# Residue Replacements in a Nanobody Aimed at a YCII-Related Domain Protein

The surface covered by this binder combines a greasy patch with exposed backbone. Part of it is a helix that offers bulky aromatic side chains, and beside that lie strand residues, mostly small or hydrophobic. A nearby loop adds hydrophobic side chains and several backbone groups able to form hydrogen bonds. A good partner therefore needs hydrophobic side chains for the patch and polar ones for the loop.

The target is a YCII-related domain-containing protein from Actinomycetes, and the sequence shown may be one domain of it. The binder is a nanobody, a single antibody domain that makes contact mainly through its loops, CDR1, CDR2 and CDR3. Structures and outcomes alike were computed, by predicting each complex and scoring its interface, and nothing was measured. Whether any of these designs really binds is unknown.

Target sequence: MTDYVFSFRVPADYAPNAETPAEWQAWFGELGPALVNIGHAVTEHAVLGEIGGAGSRFVAYSIVAAEDLDAALALAKDCPVLRVGGGVEVGPVMAVAGS

Starting nanobody sequence: QVQLVESGGGLVQAGGSLRLSCAASGRTDHIKMIGWFRQAQGKEREFVATIDWEGGSTYYTNSVKGRFTISRDDATNTVYLQMNSLKPEDTAIYYCAAMLFLLGVNVGEETSYAYWGQGTQVTVSS

Predicted starting complex, target first:
């Protein structure tokens, strides 16, 4: 089991609606014990330097435990942002050996 | 998973005071806001007050402003609702509710709250 950072992005013109909280609550419920840290949503963002991407914006992060990267991606497939043209970046948390 | 347990309800005369408590347990590190809703017999459940778990900002429905105060005790993961100058129309079941993720939320909308207590009865007699 390894912790993965899930970084959520949405289209630049995205706006949540009345169903948005329930959609996230349902997905977090499906994750259950795998949800290590529910994380935070942000109120705004700014970019310094080149981060690629075509008009999407960062909106939140979470920490999710999974066996490997493929398992982490499988857990991400039902994430609400994917239904609104957004995406999820997933990466394993680096371990500090011998700490 | 978060568990919420309310206490402090009861019978009180009009003009009196009560303090409700909501004790949170479980994954309390996920909580962003804890608030109170109430439901009078035959009515829809309505927002009363909520507090930002970290920042301490408070929000109240208009009918309770100046009479009710919501607060948090950091040491015990407990939220309080101090209810003063109680009126018969404050009679209701009071529910504690927790909000875990702030994307798309409205602090006065019950669908924004993920976890709920079982409620405590407050009865204000004239």
């Amino acid at each position: 089991m390894t912790d993965y950072v899930f970084s959520f992005r949405v289209p630049a013109d995205y706006a949540p609606n009345a169903e948005t909280p329930a959609e996230w609550q349902a997905w977090f419920g499906e994750l259950g014990p795998a949800l290590v840290n529910i994380g935070h949503a942000v109120t705004e963002h700014a970019v310094l330097g080149e981060i690629g991407g075509a008009g999407s914006r960062f909106v939140a992060y979470s920490i999710v435990a999974a066996e490997d990267l493929d398992a982490a991606l499988a857990l991400a497939k039902d994430c609400p942002v994917l239904r609104v043209g957004g995406g999820v970046e997933v990466g394993p948390v680096m371990a500090v050996a011998g700490s | 998973q978060v568990q919420l347990v309310e206490s402090g309800g009861g019978l009180v005369q009009a003009g009196g005071s009560l303090r409700l408590s909501c004790a949170a347990s479980g994954r309390t590190d996920h909580i962003k806001m804890i608030g109170w809703f109430r439901q009078a017999q035959g009515k829809e459940r309505e927002f009363v007050a909520t507090i930002d778990w970290e920042g301490g900002s408070t929000y109240y429905t208009n009918s309770v402003k100046g009479r009710f105060t919501i607060s948090r005790d950091d040491a015990t993961n407990t939220v309080y609702l101090q209810m003063n100058s109680l009126k018969p129309e404050d009679t209701a079941i009071y529910y504690c509710a927790a909000m875990l993720f702030l994307l798309g939320v409205n602090v006065g909308e019950e669908t924004s709250y993920a976890y709920w207590g079982q409620g405590t009865q407050v009865t204000v007699s004239s």

Residues are numbered sequentially along each chain, not by an antibody scheme.

In the starting model, CDR1 of the binder worked mostly on the target's loop. Binder Arg27 hydrogen-bonded to the backbone of target Val36. Binder His30 lay against target Leu35, Asn37 and Ile38 and bonded to the backbone of Ile38, while binder Lys32 bonded to the backbone of target Gly39 and rested on His40. CDR3 covered the greasy patch. Binder Phe101 sat among target Trp24, Phe28, Ile38 and Ala60, with binder Leu100 on Ile38 and binder Leu103 on Trp24. Further along, binder Val105 met target Pro21, Ala114 met Gln25, and the backbone of Ser112 hydrogen-bonded to Gln25.

Each design below was compared with the template, meaning the best design so far. The starting nanobody was the first template.

1. L103I + T111I changed two CDR3 residues of the binder. The design scored far below the template, which was kept. Leu103 had rested on target Trp24, and Thr111 had only grazed Ala18, Pro21 and Gln25. With both replacements the model gave no trustworthy placement of the binder, so the new contacts cannot be read. Isoleucine is as hydrophobic as leucine but shaped differently, and at 111 it removes a polar group. The contacts do not show which change mattered.

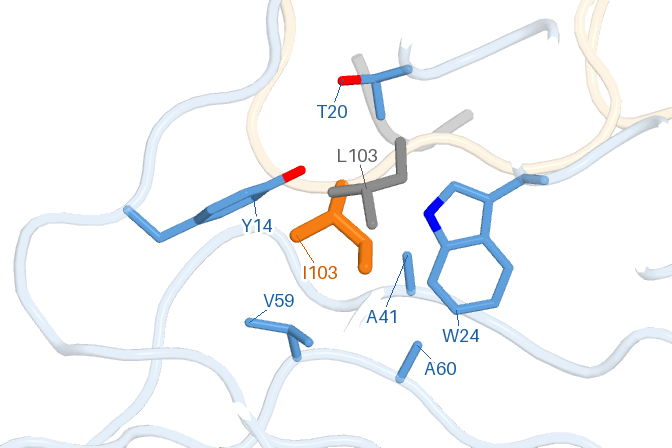
Close-up of L103I, with the old side chain in gray, the new one in orange and target residues Tyr14, Thr20, Trp24, Ala41, Val59 and Ala60 in blue. Only one of the repeated predictions is pictured each time, with dashes for its possible hydrogen bonds; the text follows the consensus of the predictions, so the two can differ.

2. R27L + G104E paired a CDR1 replacement with one in CDR3. Predicted affinity was far lower than the template's, and neither change was carried forward. Arg27 had hydrogen-bonded through its side chain to the backbone of target Val36. Gly104 had made only light contact with Pro16, Asn17, Thr20 and Pro21. No reliable pose emerged for the pair. Leucine cannot form the side-chain hydrogen bond that arginine made, which may have contributed, but the added negative charge at 104 was not tested separately.

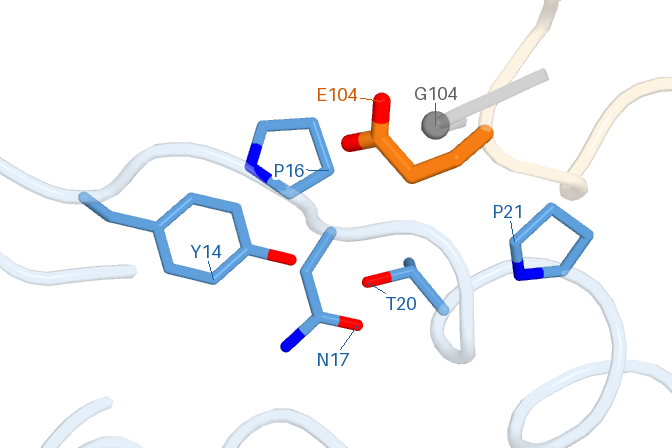
Close-up of G104E, laid onto the earlier design's pose, near target residues Tyr14, Pro16, Asn17, Thr20 and Pro21.

3. H30S + G104Y again joined CDR1 to CDR3. This design scored far below the template, which stayed in place. His30 had covered target Leu35, Asn37 and Ile38 and hydrogen-bonded to the backbone of Ile38, whereas Gly104 had only skimmed the target. The predicted complex was too uncertain to show what replaced those contacts. Serine is much smaller than histidine and probably could not cover the same surface. The large tyrosine at 104 may also have been at fault.

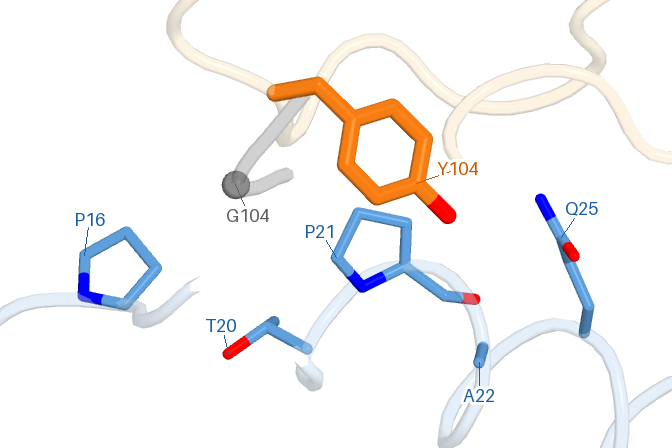
Close-up of G104Y, laid onto the earlier design's pose, near target residues Pro16, Thr20, Pro21, Ala22 and Gln25.

4. D52S + T111N combined a CDR2 replacement with one in CDR3. The design scored above the template and became the new one, so both changes were carried forward. Position 52 had no steady contact with the target before or after. At 111, threonine's light contact gave way to a hydrogen bond from the binder's backbone to target Gln25. That new bond may have helped, but the pair was tested only together, so Ser52 cannot be ruled out as a contributor.

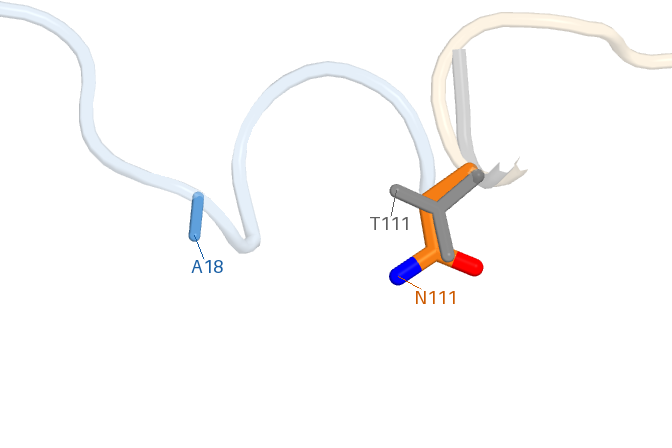
Close-up of T111N near target residue Ala18.

5. Y113F was a single replacement in CDR3. Predicted affinity fell far below that of the template, which was retained with Tyr113. The residue touched target Gln25 only lightly, as tyrosine and as phenylalanine alike. The visible change lay next door, where the backbone hydrogen bond from binder Asn111 to Gln25 disappeared. Phenylalanine differs from tyrosine only in lacking the hydroxyl, so that polar group probably matters here, perhaps by supporting the loop.

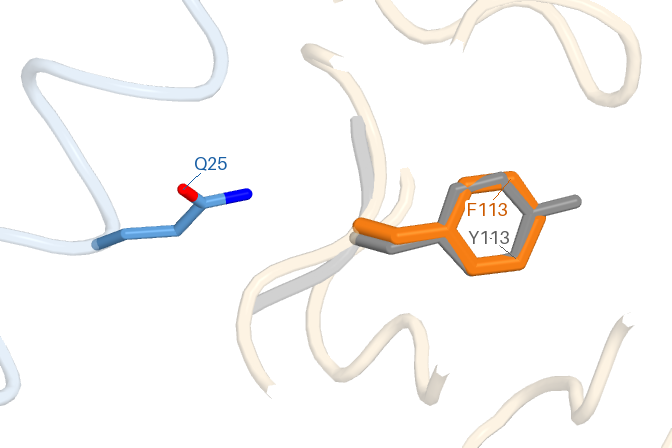
Close-up of Y113F near target residue Gln25.

6. L103S + A114D placed two polar side chains in CDR3. The result was a score far below the template, and both changes were dropped. In the current template Leu103 rested on target Trp24 and Ala41, while Ala114 sat against Gln25. The model could not place the altered binder with confidence. Small, polar serine is a poor match for the hydrophobic surface that leucine had covered, which may explain part of the loss. The charge introduced at 114 is an equally open suspect.

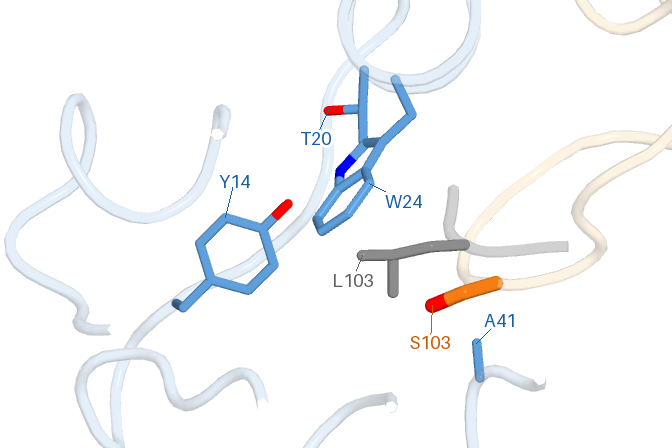
Close-up of L103S, laid onto the earlier design's pose, near target residues Tyr14, Thr20, Trp24 and Ala41.

7. R27K + L103W changed CDR1 and CDR3 together. Its predicted affinity was far lower, so the template did not change. Arg27 had hydrogen-bonded to the backbone of target Leu35 and Val36, and Leu103 had covered Trp24 and Ala41. Neither new side chain could be assigned a dependable position. Lysine keeps arginine's positive charge but has fewer hydrogen-bonding groups, so it may not have replaced both bonds. Whether tryptophan was harmful as well cannot be told from this pair.

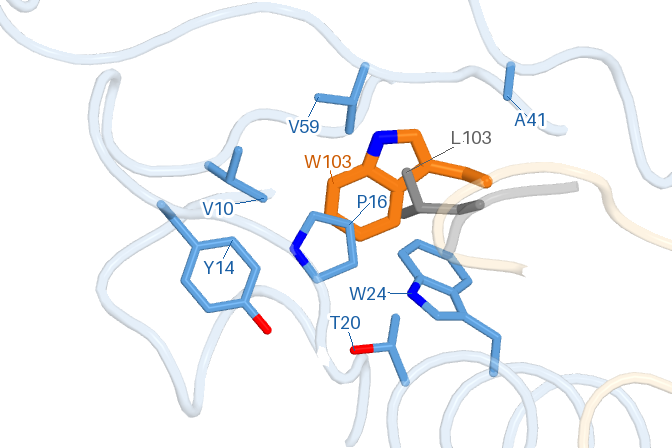
Close-up of L103W near target residues Val10, Tyr14, Pro16, Thr20, Trp24, Ala41 and Val59.

8. F101W was tested alone in CDR3. It scored about level with the template, which was kept with Phe101. Phenylalanine had met target Trp24, Phe28, Ile38 and Ala60. Tryptophan held all four and also reached Gly39 and His40, but binder Leu103 lost its contact with Ala41. The wider reach of the larger aromatic ring and the loss beside it may roughly have cancelled out.

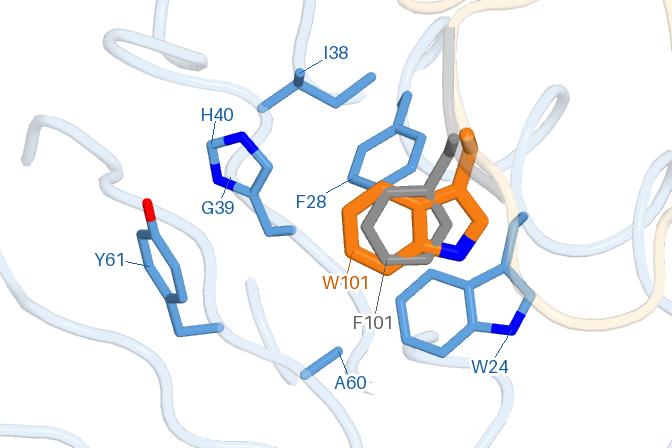
Close-up of F101W near target residues Trp24, Phe28, Ile38, Gly39, His40, Ala60 and Tyr61.

9. L100F + F101L exchanged the side chains of two neighbours in CDR3. The design fell far below the template in score, and the original order was kept. Leu100 had rested on target Ile38, and Phe101 had filled the patch formed by Trp24, Phe28, Ile38 and Ala60. After the exchange, no pose was clear enough to interpret. Leucine at 101 is smaller than phenylalanine and lacks its aromatic ring, so it probably covered the patch less well, though phenylalanine at 100 may have added to the problem.

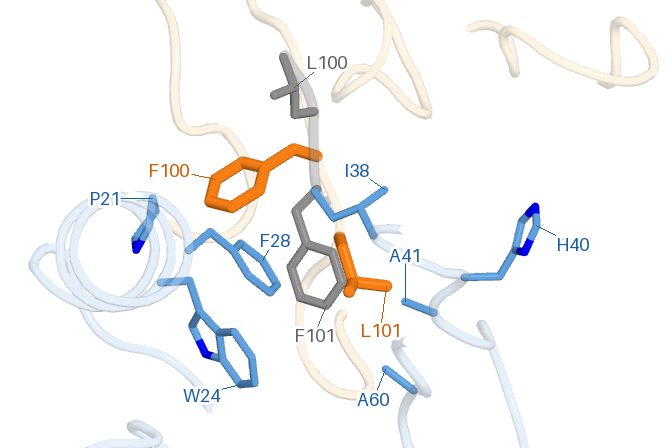
Close-up of L100F + F101L near target residues Pro21, Trp24, Phe28, Ile38, His40, Ala41 and Ala60.

10. R27K + L102F brought lysine to CDR1 and an aromatic ring to CDR3. Predicted affinity was again far lower than the template's, and neither replacement was adopted. Arg27 had supplied hydrogen bonds to the backbone of target Leu35 and Val36, while Leu102 had only lightly touched Ala41. The new arrangement could not be modelled with confidence. Losing arginine's bonds is a plausible cause, but the bulkier side chain at 102 was never examined by itself.

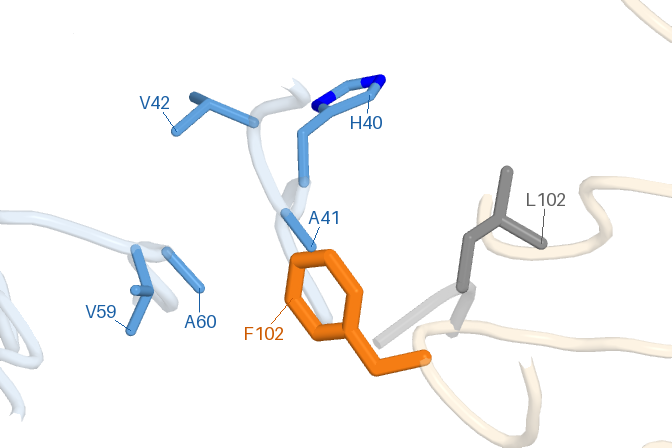
Close-up of L102F, laid onto the earlier design's pose, near target residues His40, Ala41, Val42, Val59 and Ala60.

11. G104D + N111T altered two CDR3 positions, returning 111 to its starting residue. The score dropped far below the template, so Gly104 and Asn111 remained. Gly104 had made light contact with target Pro16, Asn17, Thr20 and Pro21, and the backbone at Asn111 had hydrogen-bonded to Gln25. No firm pose was found with the two changes. Losing asparagine may have hurt, as may adding a charged side chain at 104, and this design does not separate them.

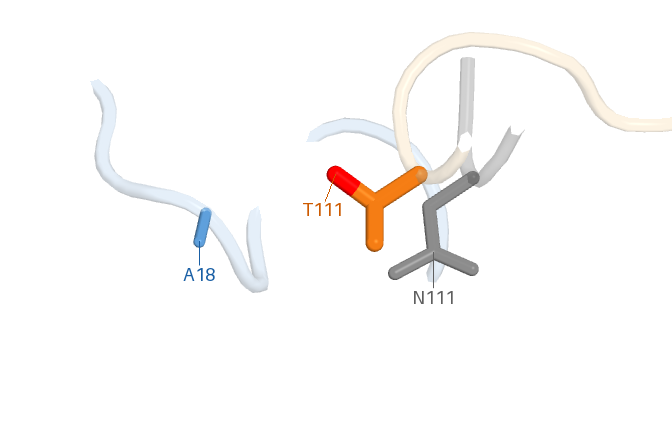
Close-up of N111T near target residue Ala18.

12. G104D + G108E put two acidic residues into CDR3. The design scored below the template, by a plain margin rather than a large one, and was not carried forward. This time the pose was readable. Asp104 hydrogen-bonded to target Tyr14 and lay against Pro16 and Thr20, and binder Leu103 gained contact with Val59. Position 108 had no steady contact before or after. The added contacts do not explain the lower score, and the cost cannot be assigned to either replacement.

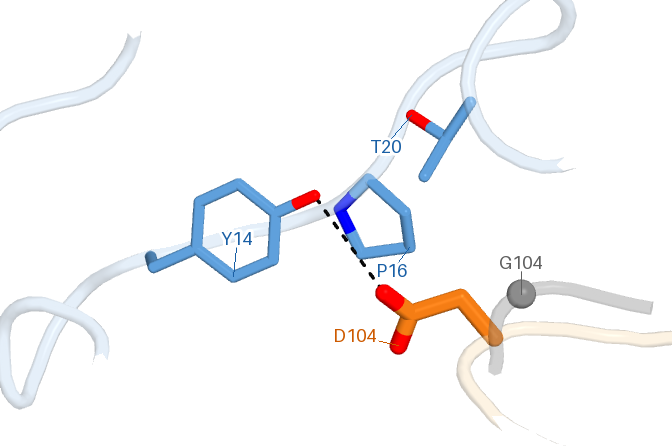
Close-up of G104D near target residues Tyr14, Pro16 and Thr20.

13. H30S + F101L reduced one side chain in CDR1 and another in CDR3. The predicted affinity was far lower, and the template kept both original residues. His30 had covered target Leu35, Asn37 and Ile38 and bonded to the backbone of Ile38. Phe101 had covered Trp24, Phe28, Ile38 and Ala60. The model offered no secure view of what followed. Both new side chains are smaller, so lost coverage on each side of Ile38's contacts is a reasonable inference, but their shares are unknown.

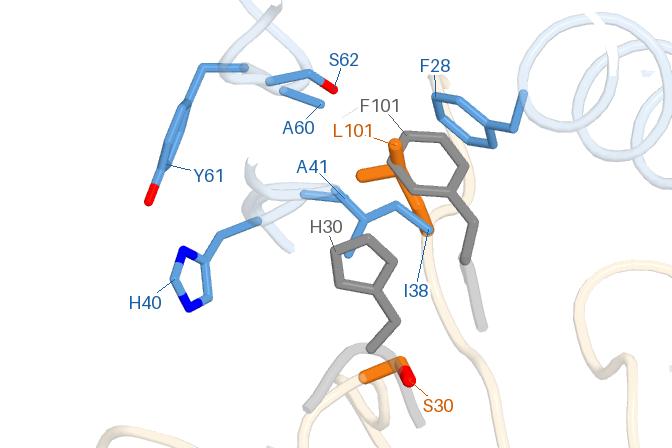
Close-up of H30S + F101L near target residues Phe28, Ile38, His40, Ala41, Ala60, Tyr61 and Ser62.

14. H30K + G104L introduced a long, charged side chain in CDR1 and a hydrophobic one in CDR3. It scored far below the template, which remained unchanged. His30's contacts with target Leu35, Asn37 and Ile38 were again at stake, along with Gly104's slight ones. The predicted placement was unreliable. Lysine is flexible and positively charged, and may suit this partly hydrophobic spot less well than histidine. Leucine at 104 could have contributed too.

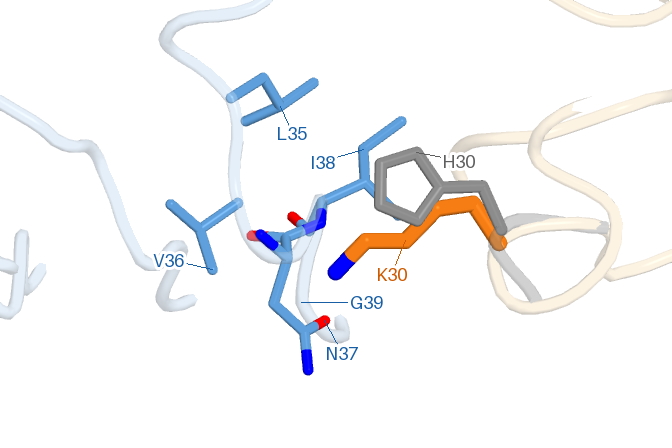
Close-up of H30K, laid onto the earlier design's pose, near target residues Leu35, Val36, Asn37, Ile38 and Gly39.

15. L103Y was a single CDR3 replacement. The design scored above the template and took its place, with Tyr103 carried forward. Leucine had touched target Trp24 and Ala41. Tyrosine kept both and added Tyr14, Pro16, Thr20 and Val59. The larger aromatic side chain, which also carries a polar hydroxyl, probably suited this mixed surface by covering more of it. Because nothing else changed, the predicted gain belongs to this replacement.

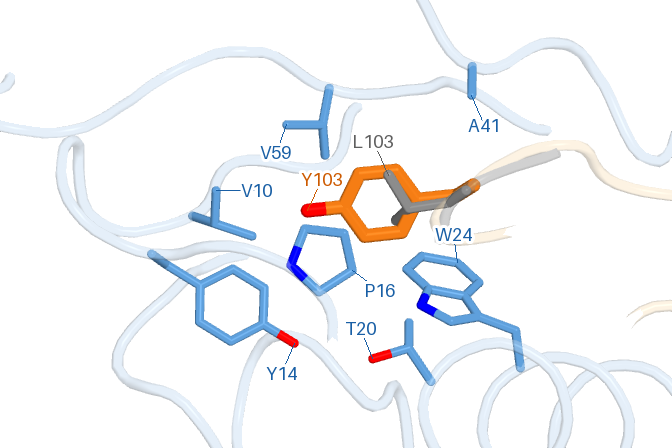
Close-up of L103Y near target residues Val10, Tyr14, Pro16, Thr20, Trp24, Ala41 and Val59.

16. K32S was tested alone in CDR1. Predicted affinity fell far below the template's, and Lys32 was kept. Lysine had hydrogen-bonded to the backbone of target Gly39 and rested against His40, but serine made no steady contact. Binder Asn111 also lost its side-chain bond to the backbone of Ala18. Two gains, Phe101 on His40 and a backbone bond from Ser112 to Gln25, did not make up the difference. Serine is probably too short to replace lysine here.

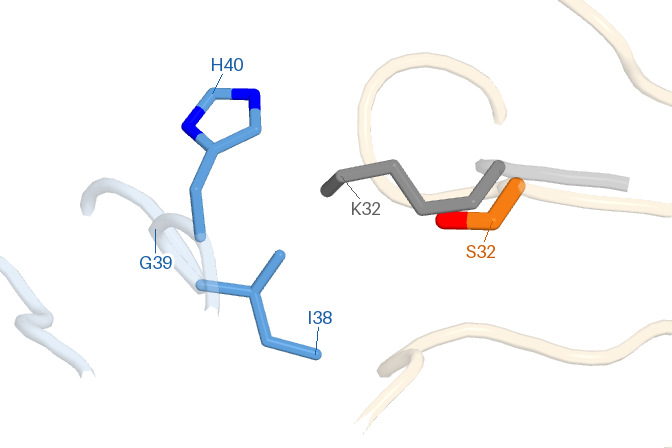
Close-up of K32S near target residues Ile38, Gly39 and His40.

17. M33A + M99I replaced one methionine in CDR1 and another in CDR3. The design scored above the template and succeeded it, carrying both changes forward. Neither position had steady contact with the target before or after. Elsewhere, the backbone of binder Ser112 regained its hydrogen bond to target Gln25. The replacements may have acted indirectly, through the binder's own loops, but the contacts do not establish this or divide the credit.

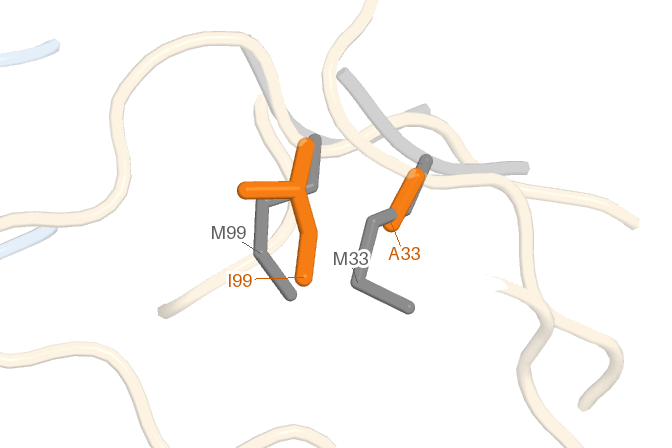
Close-up of M33A + M99I, with no target residue close enough to be drawn.

18. Y103W + G104R changed adjacent CDR3 residues. The score was far below that of the template, which kept Tyr103 and Gly104. Tyr103 had touched target Tyr14, Pro16, Thr20, Trp24, Ala41 and Val59, and Gly104 had made slight contact with Pro16, Asn17 and Pro21. With the pair changed, the binder could not be placed dependably. Tryptophan is aromatic but lacks tyrosine's hydroxyl, and arginine adds bulk and charge. Either could have been responsible.

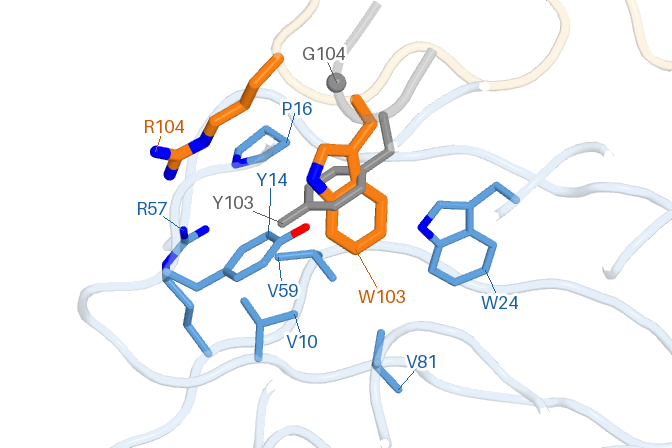
Close-up of Y103W + G104R near target residues Val10, Tyr14, Pro16, Trp24, Arg57, Val59 and Val81.

19. F101R was a single replacement in CDR3. Its predicted affinity was far lower, and the template stood with Phe101. Phenylalanine had occupied the patch made by target Trp24, Phe28, Ile38 and Ala60. No convincing pose was obtained with arginine there. A positively charged side chain is a poor match for such a hydrophobic setting, which probably accounts for much of the loss.

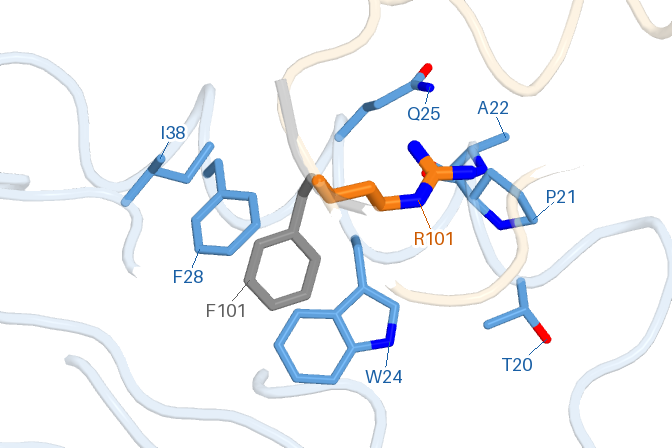
Close-up of F101R, laid onto the earlier design's pose, near target residues Thr20, Pro21, Ala22, Trp24, Gln25, Phe28 and Ile38.

The overall best was the design formed by M33A + M99I on top of the earlier D52S + T111N and L103Y. It carried five replacements, and its predicted affinity was far higher than that of the starting nanobody.

Final nanobody sequence: QVQLVESGGGLVQAGGSLRLSCAASGRTDHIKAIGWFRQAQGKEREFVATISWEGGSTYYTNSVKGRFTISRDDATNTVYLQMNSLKPEDTAIYYCAAILFLYGVNVGEENSYAYWGQGTQVTVSS

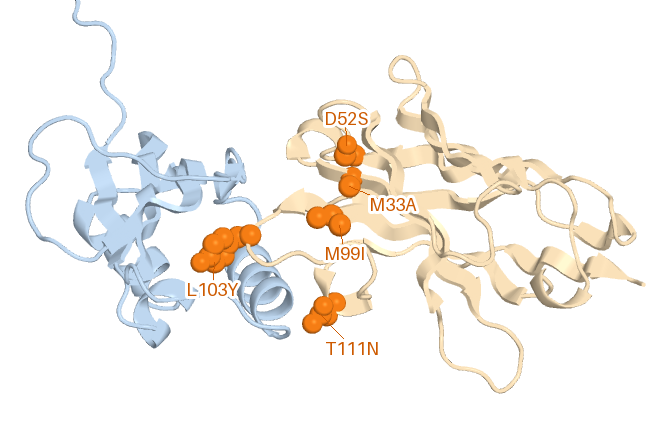
The whole final complex, with the target in pale blue, the binder in pale orange and the side chains that differ from the start as orange spheres.

What this target wants from a binder, according to the predictions, is a hydrophobic CDR3 centre flanked by polar contacts. At binder position 101, they favor a large aromatic side chain against target Trp24, Phe28, Ile38 and Ala60. Phenylalanine and tryptophan scored about equally, and arginine was strongly disfavored. Leucine also did poorly, but only alongside other changes. At 103, tyrosine is favored for its broad contact with Trp24, Ala41 and their neighbours. Isoleucine, serine and tryptophan fared badly there, each with a partner that may share the blame.

In CDR1, the clearest preference is for lysine at 32, which reaches the backbone of target Gly39 and rests on His40. Keeping arginine at 27 and histidine at 30 is also favored, since every design that changed them scored far lower, though none changed them alone. Both supply side-chain hydrogen bonds to the target's loop backbone.

Near target Gln25, the predictions favor keeping tyrosine at 113, even though it scarcely contacts the target. Asparagine at 111 is favored more tentatively, because its gain arrived together with Ser52. Glycine at 104 is best left alone on this evidence: acidic, basic, hydrophobic and aromatic substitutes all accompanied lower scores, but always in pairs. Asp104 shows that extra contacts do not guarantee a better score, and Ala33 with Ile99 shows that residues away from the target can still matter.